The binder covers a surface made of loops on a phage tail protein from Variovorax, where aromatic side chains lie among basic and acidic ones. The binder is an 82-residue helical miniprotein. All structures and outcomes here are computed predictions, and none has been tested experimentally.

Target sequence: MAITLSLAGTKLDLPNDLIWTNELTWSPISQRAGYSIEGALIVDRFKRLSGRPITLVGNEKRSWTRRSVLQSLQAWAALENDPVFSLNLRGTVYQVIFDLGQEGTNAVVGEPVFPFDELQPEDPYCSVELRFLEY

Starting design: NSLAENIISISKDYMEIIDKSDSPKAIERAFLMLKLMRAKFKAESGDKQFAIAYDFLDKNWGEIEKRYAKRLGEAEAAHHHQ

Backbone model:
């Protein structure tokens, strides 16, 4: 099944063998618990309205894609108008933004399969990691 | 796209460079990359997707070599007129 990322009618085909590593590690409910001076359990719970992380990860034998695709993804992650993308993840569509973290540098990662000095747009990359937040 | 579809597509990009580039260096690099990919696909052919990609390159390898030799010769001849 395919994985694609779309913006304004332009679609990028992503490697379909990426793994959603944090599918089951996030809850819309945030909870903090502690004990009173008298030993009673105190629980504070909040519902998060958005921001579910979607991290797609490959390895040396997964996520082979062209360097040019990763360069296009990096360019999309750098757009100043903060666009919302449509991520079609194997038939389910999520509205996402890139997860740039506090440093703003690590939403799109990959390694060249063959580490030559002069890499070209057609060269294969692997060990791709793409980080998104559901918007 | 599956892994096999992606890496065959990348292989075809290198084959297109051999066919169309005017640069002997680019043609040589594209053939080197195909050789490296073929070797990698064979080494990883325990995985079905790499086996499919290896089969594609192996079945076409004779034609790829013939095309490379012809195209490199054409590009080198054109380059020498400079």
């Amino acid at each position: 099944m395919a994985i694609t990322l779309s913006l304004a009618g332009t679609k990028l085909d992503l490697p379909n063998d990426l793994i959603w590593t944090n599918e089951l590690t996030w809850s819309p409910i945030s909870q903090r618990a502690g004990y009173s001076i008298e030993g009673a359990l105190i629980v504070d719970r909040f519902k998060r309205l958005s921001g579910r992380p979607i991290t797609l990860v490959g390895n040396e034998k997964r996520s082979w894609t062209r360097r040019s695709v990763l360069q296009s993804l990096q360019a999309w992650a750098a757009l100043e108008n903060d666009p919302v993308f449509s991520l079609n993840l194997r038939g389910t569509v999520y509205q996402v933004i890139f997860d740039l973290g506090q440093e703003g540098t690590n939403a799109v990662v990959g390694e060249p399969v063959f580490p030559f000095d002069e890499l070209q747009p057609e060269d294969p990359y692997c060990s791709v990691e793409l980080r998104f937040l559901e918007y | 796209n599956s892994l096999a579809e992606n890496i065959i597509s990348i292989s075809k990009d290198y084959m297109e460079i051999i066919d169309k580039s005017d640069s002997p260096k680019a043609i040589e690099r594209a053939f080197l990359m195909l050789k490296l990919m073929r070797a990698k696909f064979k080494a990883e052919s325990g995985d079905k997707q790499f086996a499919i990609a290896y089969d594609f390159l192996d079945k076409n390898w004779g034609e790829i070599e013939k095309r490379y030799a012809k195209r490199l010769g054409e590009a080198e001849a054109a380059h020498h007129h400079q």

At the start, binder helix 1 runs past the target's Trp64, Arg66 and Glu122 to Pro124. Helix 2 covers target Phe114 and Phe116 and joins helix 3 at Trp64 and Lys61. Each step edits the working design, the best so far, and is compared with it.

Predicted affinity following S2T+K40Y turns out about the same, so neither edit is kept. Binder residue 2, in the N-terminal loop, only grazes target Asn16 in either form. On helix 2, Tyr40 keeps the lysine's contact with target Trp64 and adds Phe114, and binder Asp47 pairs with target Arg62, all without a clear benefit.

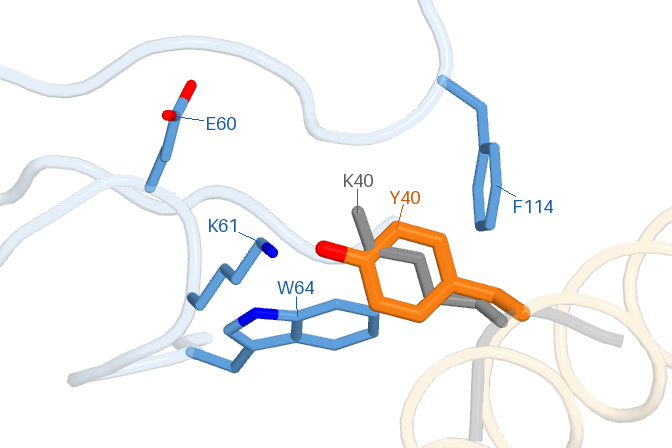
K40Y near target Lys61, Trp64 and Phe114, with the old side chain gray, the new one orange and target residues blue. Here and below, any dashes link polar atoms that lie close in one sampled model; only those that persist from model to model count as bonds in the text.

Engineered into the working design, M37L+E44A roughly preserves predicted binding and is set aside. Leu37 on helix 2 touches target Trp64 as well as Phe114, while Ala44 gives up the salt bridge to target Lys61. Either that bridge matters little or the added packing offsets its loss.

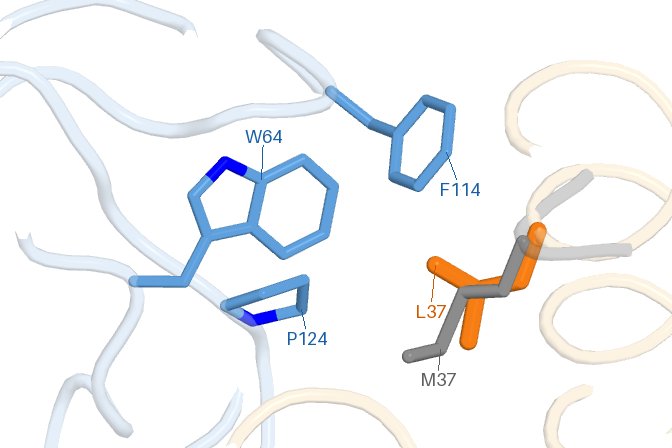
M37L with target Trp64, Phe114 and Pro124.

Following I10W+M33E, the complex shows severely impaired binding in the prediction, and no reliable pose emerges. In the working design, binder Ile10 lies against target Thr65, Arg66 and Pro124, and Met33 against Phe114 and Phe116. Tryptophan may be too large for the first site, and a carboxylate would be costly to bury in the second.

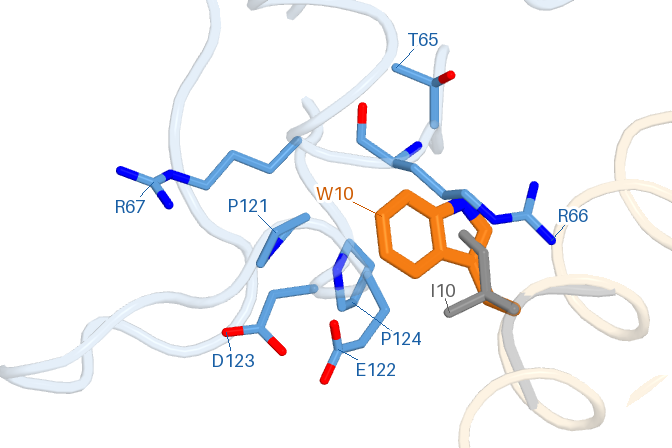
I10W, overlaid on the earlier design's pose, with target Thr65, Arg66 and Pro124.

Computed affinity following N1L+M37Q is essentially unchanged, and the working design stands. Binder Leu1 keeps only part of the asparagine's hydrogen bonding to target Asn16. Gln37 rests on target Phe114 as methionine does, suggesting that this position accepts a polar side chain of similar size.

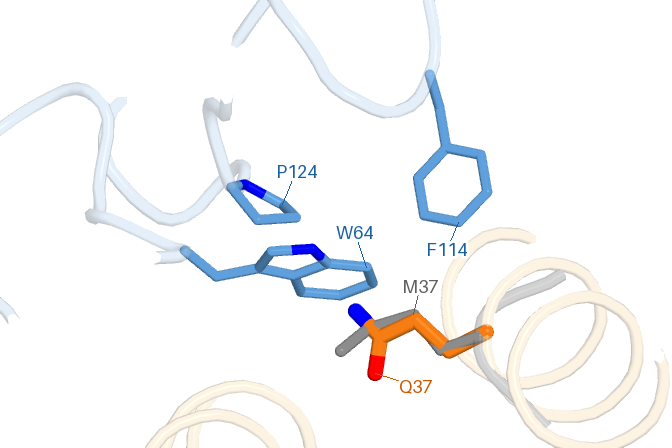
M37Q with target Trp64, Phe114 and Pro124.

Introducing S9N+K40M is predicted to loosen binding. On helix 1, Ser9 hydrogen-bonds to target Arg66, which Asn9 hardly reaches. Met40 extends the lysine's packing from target Trp64 to Val113 and Phe114, so the lost hydrogen bonding is the likelier cause, though it is not tested alone.

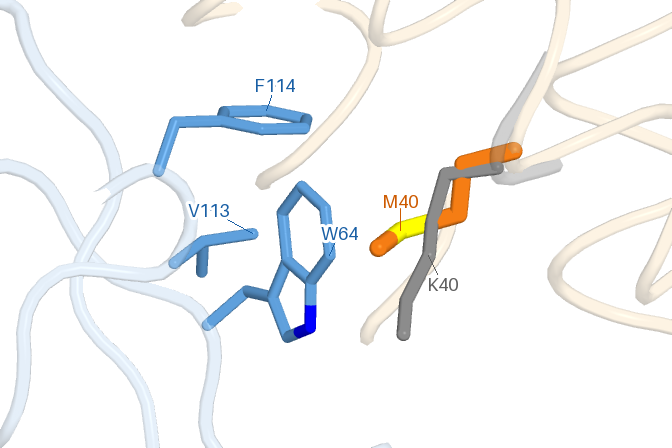
K40M with target Trp64, Val113 and Phe114.

Following Y14H+R29K, the modelled complex binds far more weakly. His14 on helix 1 retains the contacts with target Glu122 and Asp123 but leaves Pro124. Lys29 on helix 2 still hydrogen-bonds to the backbone of target Glu118, but trades Gln120 and the Asp123 salt bridge for contact with Phe116. Arginine's broad guanidinium group can span partners that a single amine may not.

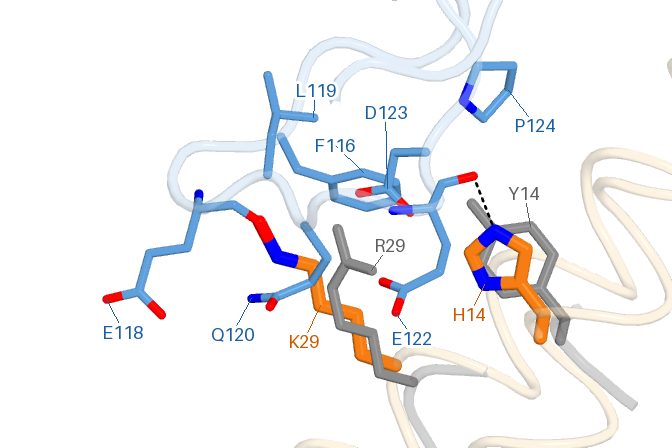
R29K+Y14H with target Phe116, Glu118, Gln120, Glu122, Asp123 and Pro124.

Predicted affinity following R29F+F41M is much lower, and the binder cannot be placed with confidence. Phenylalanine at binder position 29 can supply neither the hydrogen bond to target Glu118 nor the charge for Asp123. Met41 also removes a helix 2 ring that lay against target Trp64, so either edit could be responsible.

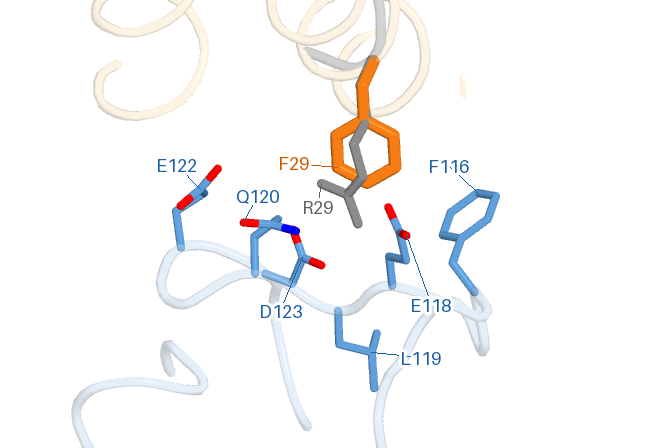
R29F, overlaid on the earlier design's pose, with target Glu118, Gln120 and Asp123.

Built into the working design, K40Y+Q49D tightens predicted binding, and both edits are carried forward. Binder Tyr40 spreads across target Trp64, Val113 and Phe114, where lysine met only Trp64. On helix 3, Gln49 had no stable partner, whereas Asp49 joins binder Asp47 in pairing with target Arg62. Tyr40 and the Asp47 bridge appeared in the first step without a gain, which points to Asp49 or the combination.

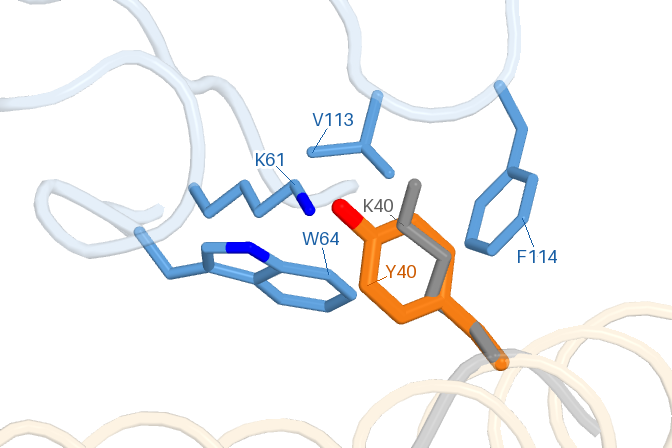
K40Y with target Lys61, Trp64, Val113 and Phe114.

Following D13N+F50M, computed binding is impaired. Neutral Asn13 on helix 1 forfeits the salt bridge to target Arg66. Met50 on helix 3 stays on target Lys61 but leaves Trp64, as do binder Leu3 and Asn6. Both the missing charge and the thinner cover over Trp64 may contribute.

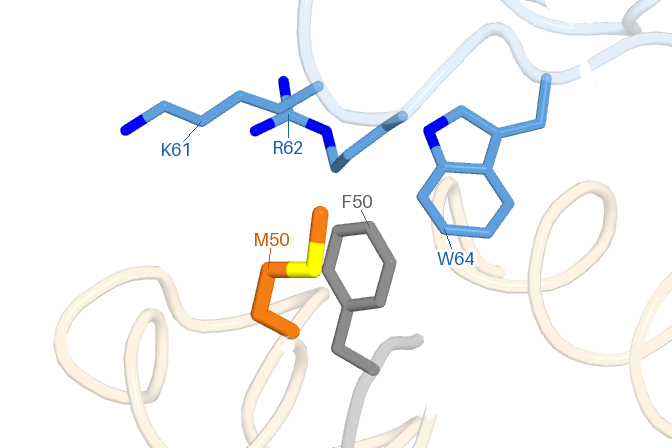
F50M with target Lys61, Arg62 and Trp64.

Affinity following M33T+M37Y is predicted to fall sharply. The short Thr33 keeps target Phe116 but no longer reaches Phe114, and binder Leu32 comes off Phe116. Tyr37 adds target Pro124 to the methionine's contacts with Trp64 and Phe114. Shrinking one side chain and enlarging another a turn away may unsettle how helix 2 sits on the target's rings.

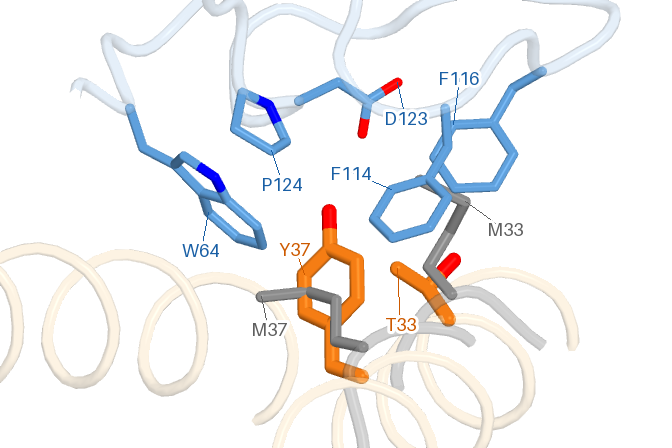
M37Y+M33T with target Trp64, Phe114, Phe116 and Pro124.

Added to the working design, L36F+F50Y leaves predicted binding about level and is not adopted. Phe36 on helix 2 meets target Phe114 and Phe116, just as leucine does. Binder Tyr50 exchanges packing for hydrogen bonds to target Trp64 and the Lys61 backbone, apparently an even trade.

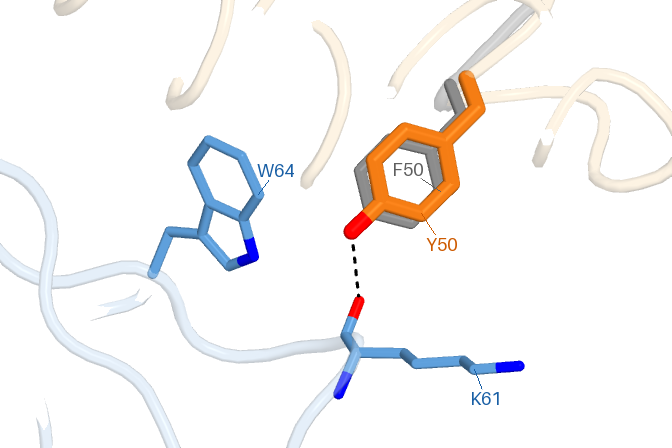
F50Y with target Lys61 and Trp64.

Following R29W+L32K, the complex is expected to bind more weakly. Binder Trp29 packs widely on target Phe116, Glu118, Gln120 and Asp123, but offers Asp123 a neutral hydrogen bond in place of a salt bridge. Lys32, also on helix 2, mostly loses the leucine's contact with target Phe116. The large ring seems unable to make up for these losses.

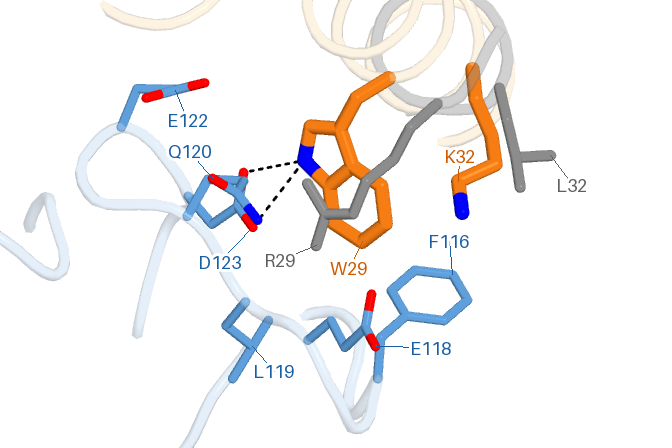
R29W+L32K with target Phe116, Glu118, Gln120 and Asp123.

Modelled affinity following I17R+M37F turns out far lower. Arg17 on helix 1 replaces packing against target Glu122 with a salt bridge, while binder Glu44 loses target Lys61. Phe37 reaches target Pro124, as Tyr37 did. Since leucine and glutamine were tolerated here, a ring may be too bulky, although both aromatic variants carry another edit.

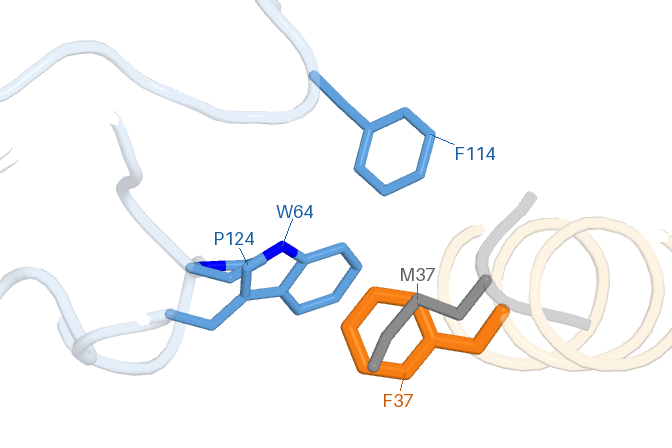
M37F with target Trp64, Phe114 and Pro124.

Engineered into the working design, S9E+L36K largely preserves computed binding and is not retained. Binder Glu9 converts the serine's hydrogen bonding with target Arg66 into a salt bridge, maintaining a link that Asn9 lost. Lys36 packs on target Phe114 and Phe116 like leucine, presumably through its methylene chain, and binder Lys25 pairs with target Glu118.

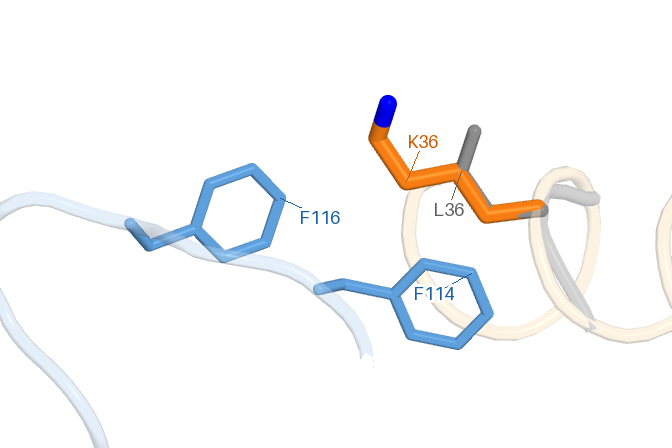
L36K with target Phe114 and Phe116.

Following L3F+L36K, the complex shows improved predicted binding, and this variant becomes the working design. Phe3 on helix 1 and Lys36 keep the leucines' target partners, Arg62 and Trp64 for the former and Phe114 and Phe116 for the latter. Binder Ile10 gains target Trp64 and Arg29 gains Phe116, while Phe50 leaves Trp64. The contacts do not clearly explain the improvement. Lys36 brought no gain alongside Glu9, so the broader face of Phe3 may be helping, but neither edit is isolated.

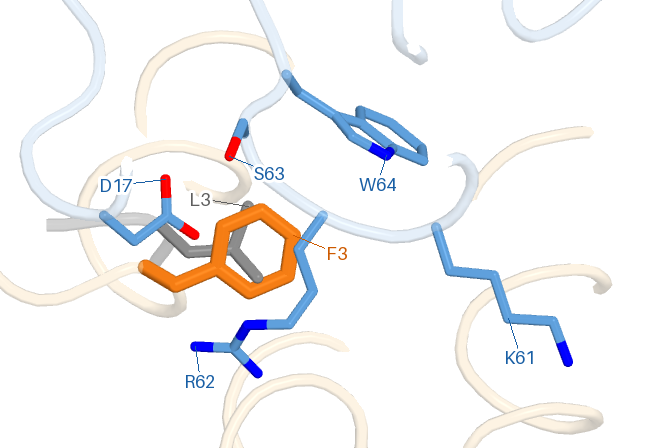
L3F with target Asp17, Arg62 and Trp64.

Predicted affinity following I7L+R67T is about unchanged, and the edits are dropped. Leu7 on helix 1 lies against target Trp64 like the similarly sized isoleucine. Binder position 67, on helix 3, makes no lasting target contact as either residue.

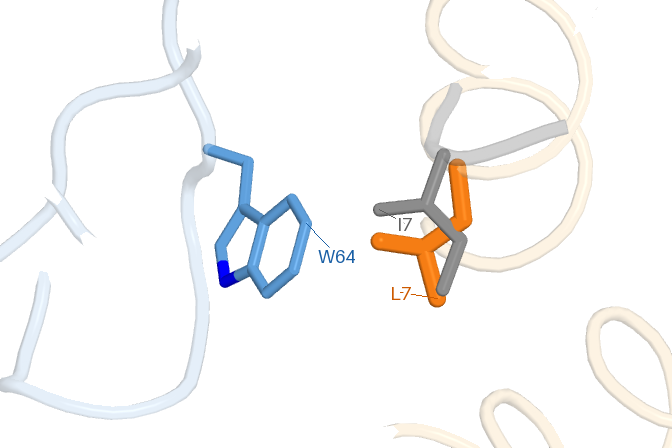
I7L with target Trp64.

The best design overall carries L3F+L36K+K40Y+Q49D. It is predicted to bind far better than the starting design, with a confidently modelled interface.

Final design: NSFAENIISISKDYMEIIDKSDSPKAIERAFLMLKKMRAYFKAESGDKDFAIAYDFLDKNWGEIEKRYAKRLGEAEAAHHHQ

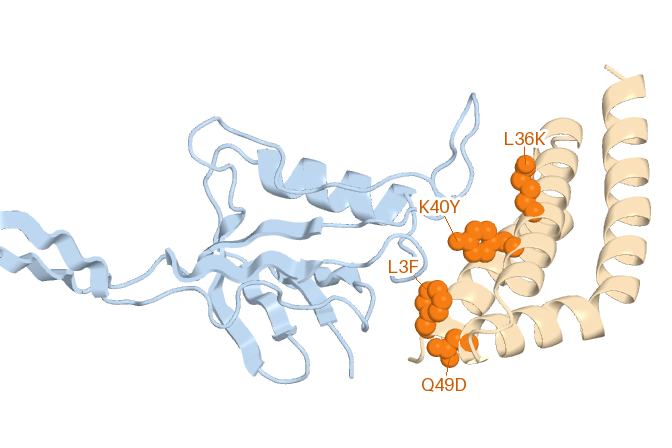
The final complex, with the target pale blue, the binder pale orange and side chains that differ from the start as orange spheres.

The predictions favor a binder that covers the target's aromatic residues and matches the charges around them, although paired edits make each position's role an inference. Target Trp64 is surrounded by binder Phe3, Ile7, Ile10, Met37, Tyr40 and Phe41. Target Phe114 and Phe116 are best served by nonpolar Leu32 and Met33 and a medium-sized, flexible residue at 37, while position 36 accepts leucine, phenylalanine or lysine.

Among polar contacts, the predictions favor acidic binder residues at 47 and 49 for target Arg62, and Asp13 with serine or glutamate at 9 for target Arg66. The target's acidic loop suits binder Arg29, which links Glu118 and Asp123, together with Tyr14. The changes to avoid are those found in variants with weaker predicted binding, chiefly replacing Arg29, shortening or charging Met33, placing a large ring at 10 or 37, and breaking the links to target Arg66.